Side-chain replacements in a minibinder against ribosomal protein uS8B

The starting design is a three-helix minibinder of 77 residues, modelled against the eukaryotic small ribosomal subunit protein uS8B.

Target sequence: MVRMNVLADALKCINNAEKRGKRQVLLRPCSKVIIKFLTVMMKHGYIGEFEIVEDHRAGKIVVNLTGRLNKCGVISPRFDAPINDIEKWTNNLLPSRQFGYVVLTTSGGIMDHEEARRKHLGGKILGFFF

Starting binder sequence: SEEELEEKLEREAEKLIKEAMKLLRKIEKKHGKKAEKKFMKKLAKEVAALGVNPKFLRKAIREVKKLIKELKEELAQ

Modelled complex:
Amino acid sequence: MVRMNVLADALKCINNAEKRGKRQVLLRPCSKVIIKFLTVMMKHGYIGEFEIVEDHRAGKIVVNLTGRLNKCGVISPRFDAPINDIEKWTNNLLPSRQFGYVVLTTSGGIMDHEEARRKHLGGKILGFFF
Amino acid sequence: SEEELEEKLEREAEKLIKEAMKLLRKIEKKHGKKAEKKFMKKLAKEVAALGVNPKFLRKAIREVKKLIKELKEELAQ
């Protein structure tokens, strides 16, 4: 299973559900990368809580939507962004410095660009939300 | 398999983006931050506009290669 396709599909479902004004969205399959990405979004209040639902296959995720999310997406291809380049990427991927986050895979885990800067970690850019 | 092709294209694209970033650092040093920002915006546009399938990866590779050529020409001035 290609991890980027699964994450991209999940984030597309969230975008579509937000556009339609839905209060919940169902994601399938459940994957660790999707869960960690959603956790960062929830931490910053862009989505509500989510629940993992076992279904005898790869699982499902029910995500509560708050209406605060404008857009989320993946960045493909994945590429390594040294810590010194993170600001350049955030300046060009996000609508402003005050809104939105870039999500990275680092040696310390999946985290937003502010946490990555605080920990002095570079990594591969996964996606964004704002 | 499609997974093998996608992985190969991702590695090629990652390599090219890394090269582009190195050239962008040289552009900033030689021609200033305004010039670097111009080319960085072009690079970010090609990355942010992409899907996650071989067709979009091939397009990204093509456009990043074009950008690398432009960067090298700019550094030669």
């Amino acid at each position: 299973m290609v991890r980027m396709n699964v994450l991209a599909d999940a984030l597309k479902c969230i975008n579509n559900a937000e556009k339609r004004g839905k209060r919940q969205v169902l994601l399938r399959p459940c994957s660790k990368v999707i869960i960690k990405f959603l956790t960062v979004m929830m931490k910053h209040g862009y989505i509500g809580e989510f629940e993992i639902v076992e279904d005898h296959r790869a699982g499902k995720i029910v995500v509560n939507l708050t209406g605060r999310l404008n857009k989320c997406g993946v960045i493909s291809p994945r590429f390594d962004a040294p810590i010194n380049d993170i600001e350049k990427w955030t300046n060009n991927l996000l609508p402003s410095r005050q809104f939105g986050y870039v999500v990275l895979t680092t040696s310390g885990g999946i985290m937003d660009h502010e946490e990555a800067r605080r920990k002095h970690l570079g990594g591969k850019i996964l996606g964004f939300f704002f | 398999s499609e997974e093998e092709l996608e992985e190969k294209l991702e590695r090629e694209a990652e390599k090219l983006i890394k090269e582009a970033m190195k050239l962008l650092r040289k552009i900033e040093k030689k021609h200033g931050k305004k010039a670097e920002k111009k080319f960085m915006k072009k690079l970010a546009k090609e990355v942010a506009a992409l899907g996650v399938n071989p067709k979009f990866l091939r397009k990204a590779i093509r456009e990043v290669k074009k950008l690398i050529k432009e960067l090298k020409e700019e550094l030669a001035q």

The binder's first helix lays Ala13, Glu14, Ile17 and Met21 across a surface formed by the target's loop residues Pro77 and Phe79 and helical residues Asp85 and Trp89. From the second helix, Met40, Leu43 and Val47 gather around the same tryptophan, while Val52 in the following loop rests against target Met4 and Asn5. Salt bridges join binder Glu14 to target Lys124, Arg25 to target Asp85, and both Glu28 and Glu36 to target Lys88.

All structures and effects here come from comparing computed models, and none was measured. Each step makes replacements in the parent sequence, meaning the best binder up to that point, and is judged against it.

What does p.Glu36Asp/p.Val52Ile do to the starting design?

Result: The pair is expected to hurt and is not kept. Aspartate shortens the side chain that reached target Lys88, and isoleucine enlarges the one beside target Met4 and Asn5. The variant cannot be placed reliably on the target, so its contacts offer no explanation.

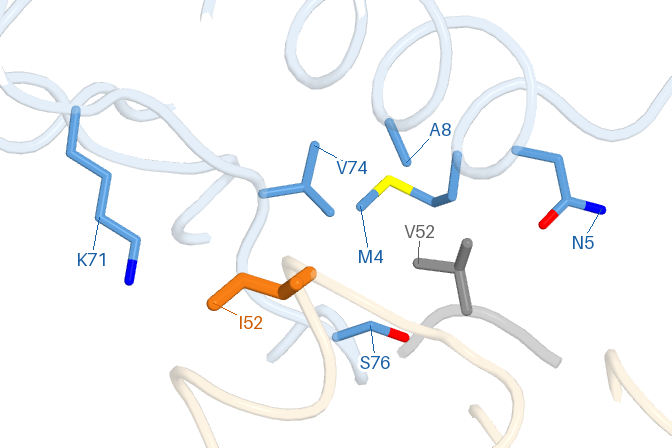
Replacement p.Val52Ile, overlaid on the earlier pose near target Met4, Asn5, Ala8 and Ser76, with the old side chain gray, the new one orange and target residues blue. Only one of the repeated predictions is pictured each time, with dashes for its possible hydrogen bonds; some don't hold up in repeat predictions, and the text doesn't count them.

How does p.Leu50Glu, in the binder's loop, fare?

Result: This variant is predicted to bind better and becomes the parent sequence. Leucine had no consistent partner, whereas glutamate hydrogen-bonds to target Asn15. Nearby, binder Ala48 meets target Phe128 and Ala49 pairs its backbone with target Val74, although the bridge to target Lys124 is lost. A polar residue here may help the whole loop settle.

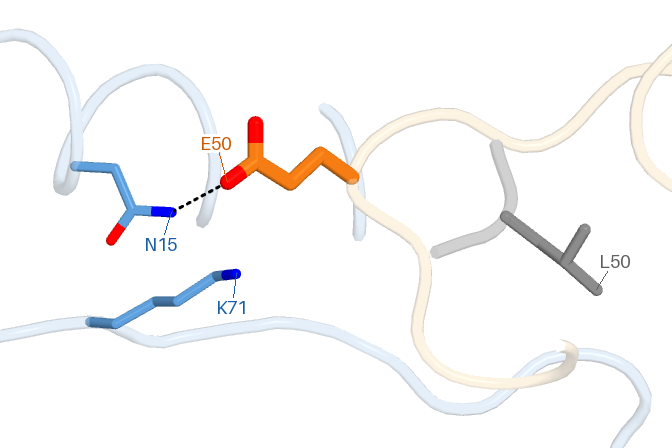
Replacement p.Leu50Glu beside target Asn15 and Lys71, with the old binder overlaid on the new pose.

What follows from p.Met40Thr in the second helix?

Result: Predicted binding is worse. Methionine spanned target Lys88, Trp89 and Asn92, but the shorter threonine misses the tryptophan, and binder Glu28 loses its bridge to Lys88. The position probably needs a long, nonpolar side chain to reach the ring, and Met40 stays.

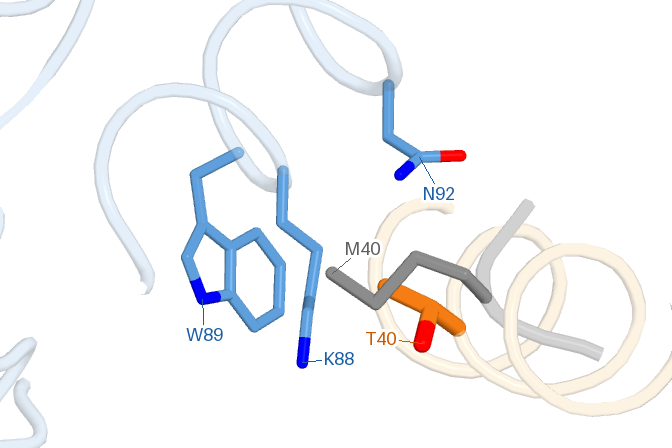
Replacement p.Met40Thr with target Lys88, Trp89 and Asn92.

What happens with p.Glu14Arg/p.Gly51Glu?

Result: The step is expected to help, and both replacements are carried forward. Binder Glu14 touched target Phe79 but sat near the like charge of Asp80. Arginine removes that mismatch and lies along target Pro77, Arg78 and Phe79. Where glycine only grazed target Ala8, Glu51 forms a salt bridge with target Lys12. Better charge matching is plausible at both sites, and their shares cannot be separated.

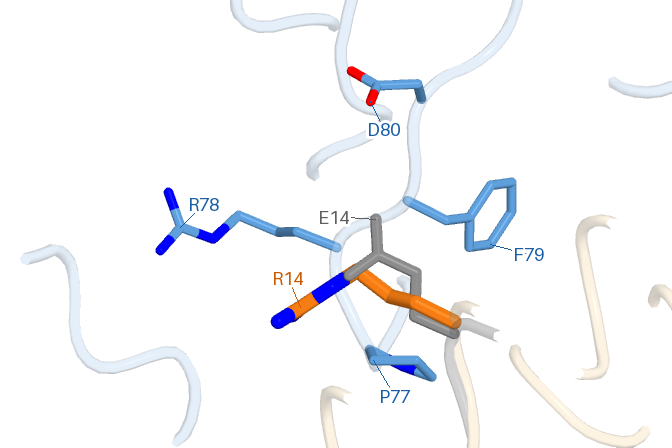
Replacement p.Glu14Arg with target Pro77, Arg78, Phe79 and Asp80.

How does the first helix take p.Ile17Tyr/p.Arg25Met?

Result: The variant is predicted to bind far worse and is dropped. Tyrosine keeps isoleucine's contacts with target Pro77 and Phe79, but binder Met21 loses target Trp89, perhaps through crowding. Neutral Met25 gives up arginine's salt bridge to target Asp85 and only brushes Lys88. Either change could be responsible.

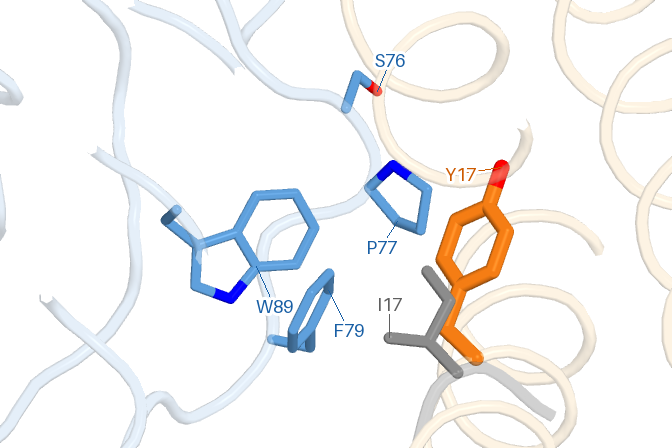
Replacement p.Ile17Tyr with target Ser76, Pro77, Phe79 and Trp89.

What is the effect of p.Ala49His/p.Val52Tyr in the loop?

Result: Together they are expected to hurt, and neither is kept. Histidine preserves the backbone bond to target Val74, while tyrosine stays on target Asn5 and trades Ser76 for Met4. Binder Glu50 gains a bridge to target Lys71, but Ala48 leaves target Phe128, suggesting that the added bulk shifts the loop.

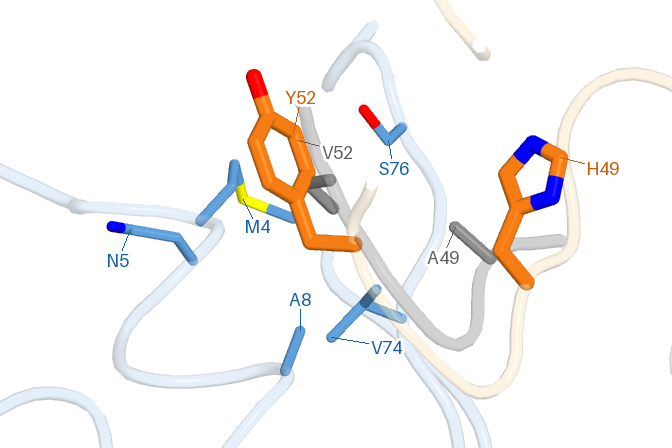
Replacements p.Ala49His/p.Val52Tyr with target Met4, Asn5, Ala8, Val74 and Ser76.

How does p.Glu10Asp/p.Leu43Phe compare with the parent sequence?

Result: It is predicted to bind much worse and is set aside. The shorter Asp10 nearly loses glutamate's contact with target Pro77. Phe43 touches target Trp89 as leucine did, but binder Met21 no longer does. Lost reach and crowding at the tryptophan are both possible causes, even though each replacement keeps its chemical class.

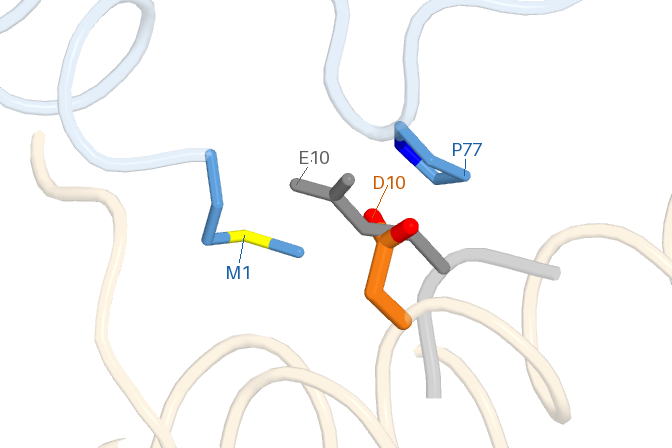
Replacement p.Glu10Asp with target Met1 and Pro77.

What comes of p.Ala44Val/p.Phe56Leu?

Result: This step is expected to hurt, so the parent sequence stands. Val44 adds target Trp89 to alanine's contacts with Asn92 and Leu93. In the third helix, Leu56 fails to maintain phenylalanine's contact with target Ser76. That loss may outweigh the new packing, or the branched valine may itself suit the helix poorly.

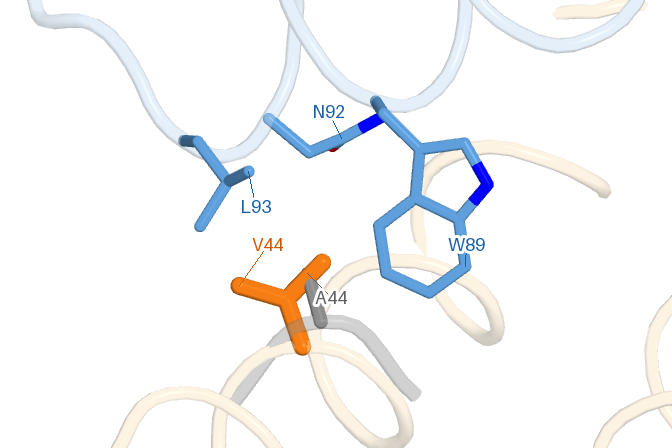
Replacement p.Ala44Val with target Trp89, Asn92 and Leu93.

What does p.Leu57Phe do in the third helix?

Result: Predicted binding is essentially unchanged, and leucine stays. It only skims target Ser76 and Pro77, whereas phenylalanine rests on the proline. An aromatic ring is a natural partner for proline, but the fuller contact brings no evident benefit.

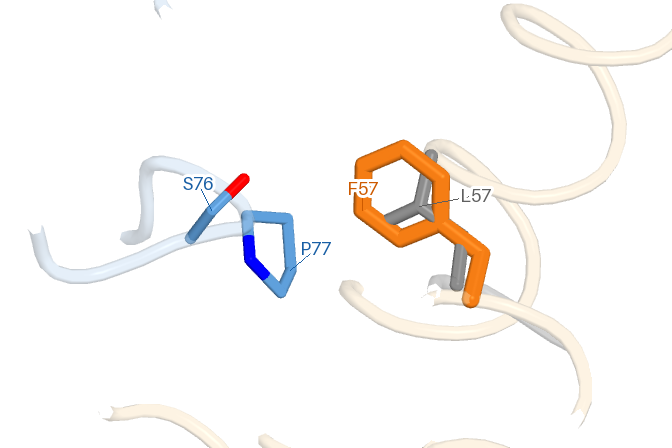
Replacement p.Leu57Phe with target Ser76 and Pro77.

How does the loop respond to p.Val52Phe?

Result: This single replacement is expected to hurt greatly, and valine is retained. Phenylalanine keeps the contacts with target Asn5 and Ser76 and adds Met4, while binder Lys37 loses a hydrogen bond to target Asn92. The contacts hardly explain so large a drop, but the site may be too tight for a ring.

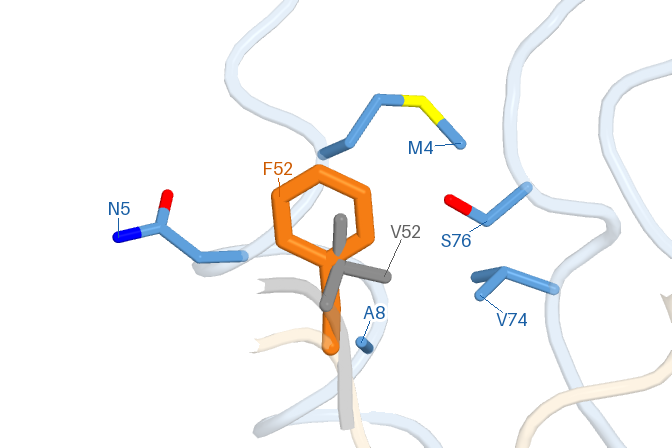
Replacement p.Val52Phe with target Met4, Asn5, Ala8, Val74 and Ser76.

Where does p.Ala44Tyr/p.Glu50Gln leave the design?

Result: It is predicted to bind far worse, and the pair is discarded. Tyr44 touches target Asn92 and Leu93, as alanine did. Gln50 exchanges glutamate's glancing contacts for hydrogen bonds to target Asn15 and the Cys72 backbone, yet binder Ala48 loses target Phe128. Tyrosine's bulk, or the removal of a negative charge near target Lys12 and Lys71, may cost more than those bonds return.

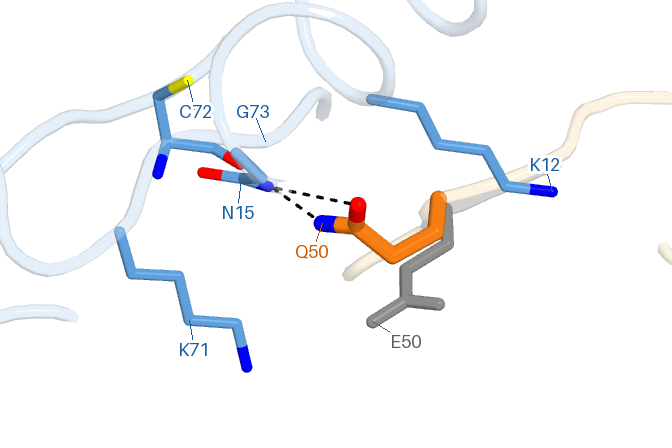
Replacement p.Glu50Gln with target Lys12, Asn15, Lys71, Cys72 and Gly73.

What happens under p.Arg14Tyr/p.Val47Asn?

Result: Much worse binding is predicted, and neither replacement is kept. Tyr14 retains arginine's packing and adds a hydrogen bond to target Asp80. Asn47 holds the backbone bond to target Ser76 but loses valine's contacts with Ile75 and Trp89. A polar amide on that hydrophobic patch is a likely cause, though this step does not isolate it.

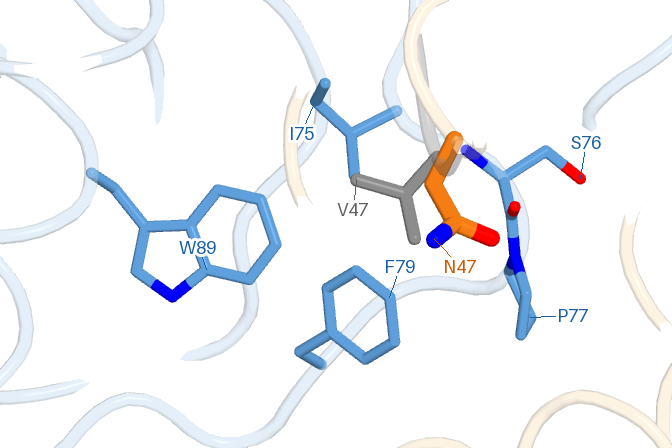
Replacement p.Val47Asn with target Ile75, Ser76, Pro77, Phe79 and Trp89.

How does p.Ile17Val/p.Ala48Val fare?

Result: The pair is expected to help and enters the parent sequence. The smaller Val17 still meets target Pro77 and Phe79, and the larger Val48 still meets target Phe128. Binder Glu10 gains a hydrogen bond to the target's Arg78 backbone, while some contacts with target Asn92 and Leu93 go. The first helix may sit closer, or valine may cover Phe128 more fully.

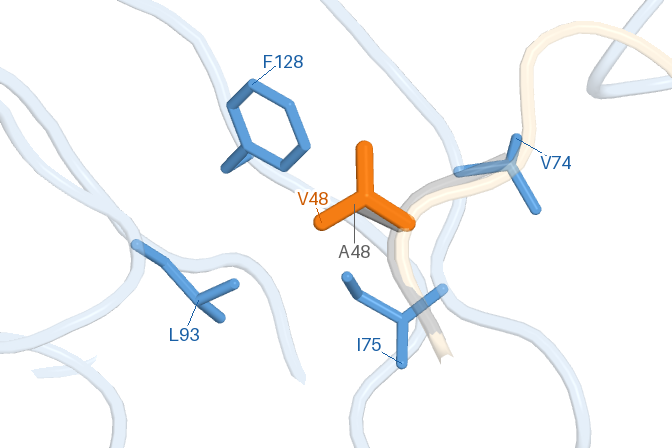
Replacement p.Ala48Val with target Val74, Ile75, Leu93 and Phe128.

What is the effect of p.Glu10Leu/p.Lys41Thr?

Result: The variant is predicted to bind far worse and goes no further. Leu10 still touches target Pro77, but its side chain cannot hydrogen-bond to the Arg78 backbone. Thr41 bonds to target Asn92, which lysine only grazed, while binder Glu36 loses its bridge to target Lys88. The lost polar contacts may matter more than the new one.

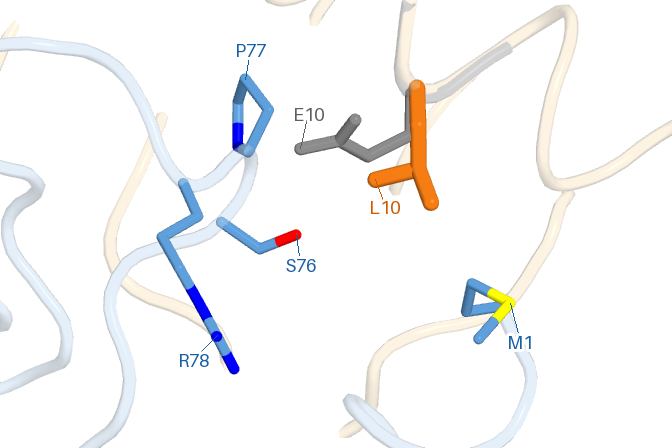
Replacement p.Glu10Leu with target Met1, Ser76, Pro77 and Arg78.

What follows from p.Lys41His/p.Val48Phe?

Result: These replacements are expected to hurt badly, and both are dropped. Histidine, like lysine, scarcely reaches target Asn92. Phe48 stays on target Phe128 and extends to Lys71. No lost contact accounts for the outcome, though the ring might be too large for the space valine fills.

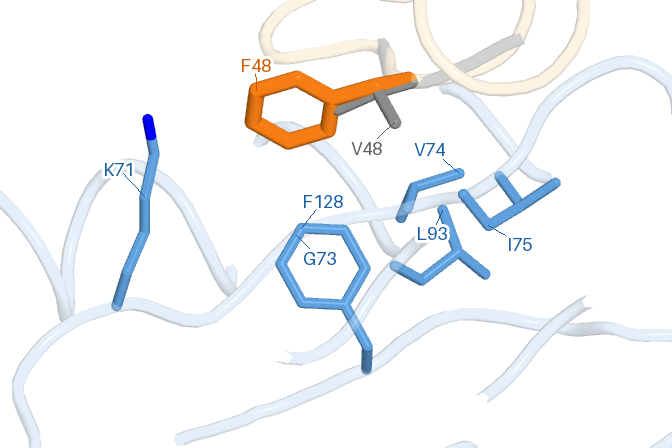
Replacement p.Val48Phe with target Lys71, Val74, Ile75, Leu93 and Phe128.

What does p.Glu7Trp/p.Ala13Tyr do in the first helix?

Result: Predicted binding is far worse, so the parent sequence stands. Binder position 7 has no stable partner before or after. Tyr13 keeps alanine's contact with target Pro77 and adds packing and a hydrogen bond at Ser76. However, binder Val52 loses that serine and Glu10 loses its bond to target Arg78, as if tyrosine wedged the surfaces apart.

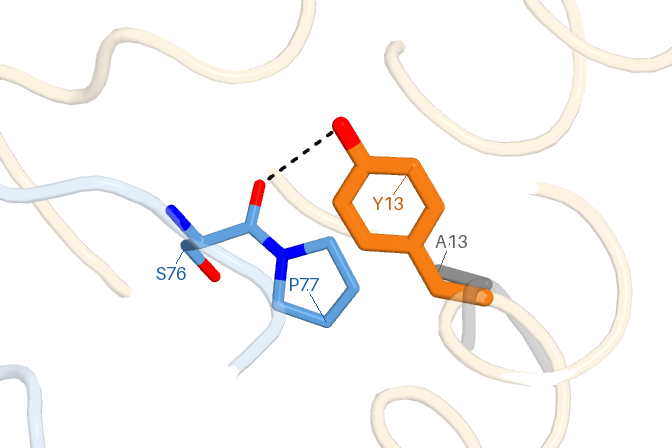
Replacement p.Ala13Tyr with target Ser76 and Pro77.

How does p.Ala13Leu/p.Val52Ile compare?

Result: This step is expected to hurt severely and is not carried forward. Leu13 remains on target Pro77, and Ile52 keeps valine's partners, target Met4, Asn5, Ala8 and Ser76. Binder Arg14 loses target Arg78, and Val47 loses target Phe79. As in the previous step, bulk at position 13 may lift neighbouring residues off the target's loop.

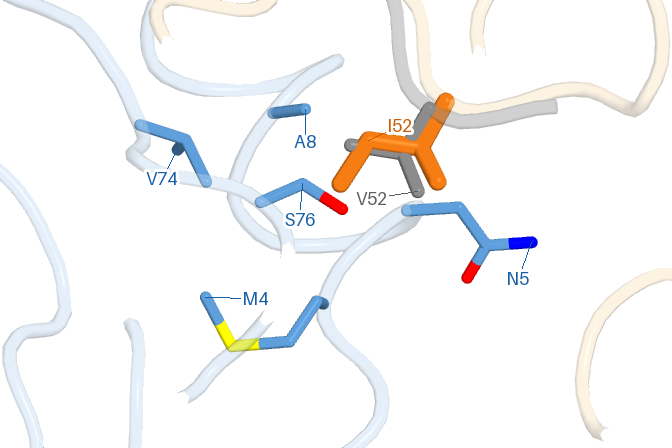
Replacement p.Val52Ile with target Met4, Asn5, Ala8, Val74 and Ser76.

What happens with p.Glu3Asp, near the start of the first helix?

Result: It is expected to make no appreciable difference, and glutamate stays. Binder Glu3 forms a salt bridge with target Arg3, which the shorter aspartate hardly reaches. That bridge probably contributes little, as is common for charge pairs exposed to water.

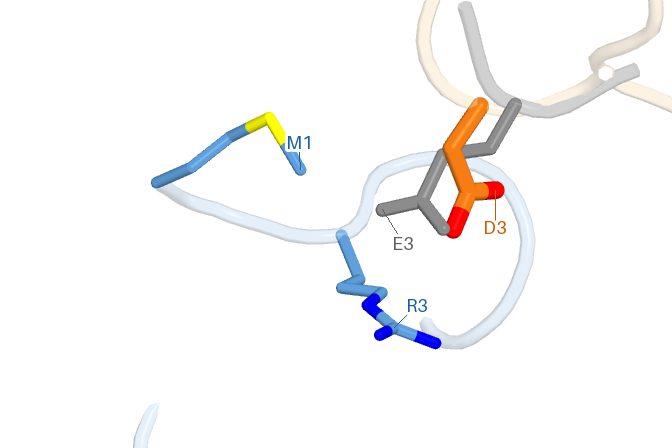
Replacement p.Glu3Asp with target Met1 and Arg3.

What comes of p.Arg25Tyr/p.Val52Ile?

Result: The variant is predicted to bind about as well as the parent sequence, which is retained. Tyr25 replaces the salt bridge to target Asp85 with a hydrogen bond and lies against Asp85 and Lys88. Ile52 adds target Val74 to valine's contacts. Unless opposing effects cancel, isoleucine is tolerated here, which points to p.Glu36Asp and p.Ala13Leu as the likelier liabilities in its earlier pairings.

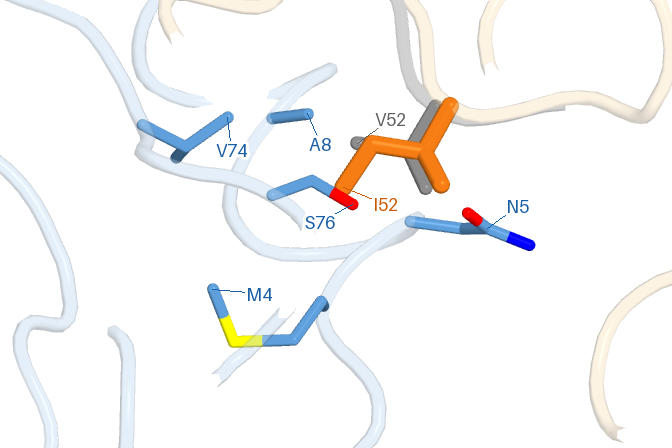
Replacement p.Val52Ile with target Met4, Asn5, Ala8, Val74 and Ser76.

The best design overall carries p.Glu14Arg/p.Ile17Val/p.Ala48Val/p.Leu50Glu/p.Gly51Glu. It is predicted to bind far better than the starting design, and its interface is modelled with confidence.

Final binder sequence: SEEELEEKLEREARKLVKEAMKLLRKIEKKHGKKAEKKFMKKLAKEVVAEEVNPKFLRKAIREVKKLIKELKEELAQ

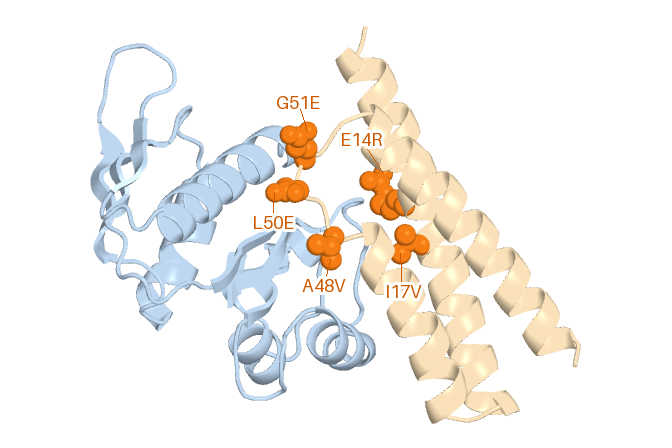
The whole final complex, with the target pale blue, the binder pale orange and the side chains that differ from the start as orange spheres.

What does this target want from a binder?

The predictions favor closely fitted, nonpolar side chains over target Ile75, Pro77, Phe79 and Trp89. That means a small residue at binder position 13, valine at 17 and 47, and the longer Met21, Met40 and Leu43 around the tryptophan. In the binder's loop, Val48 suits target Phe128, and valine or perhaps isoleucine at 52 suits target Met4, Asn5, Ala8 and Ser76. Backbone hydrogen bonds from binder positions 47 and 49 tie this stretch to target Ser76 and Val74.

Around that core, the predictions favor matched charges: arginine at binder position 14 near target Asp80, glutamates at 50 and 51 near target Lys12, and glutamates at 28 and 36 facing target Lys88. Binder Glu10 appears to need both its length and its polarity to reach the target's Arg78 backbone. Binder positions 3 and 57 tolerate the replacements tried.

The predictions argue against added bulk at binder positions 13 and 44, aromatic rings at 17, 43, 48 and 52, a short side chain at 40 and a polar one at 47. Of these cautions, only threonine at 40 and phenylalanine at 52 rest on single replacements, and the others are inferred from pairs.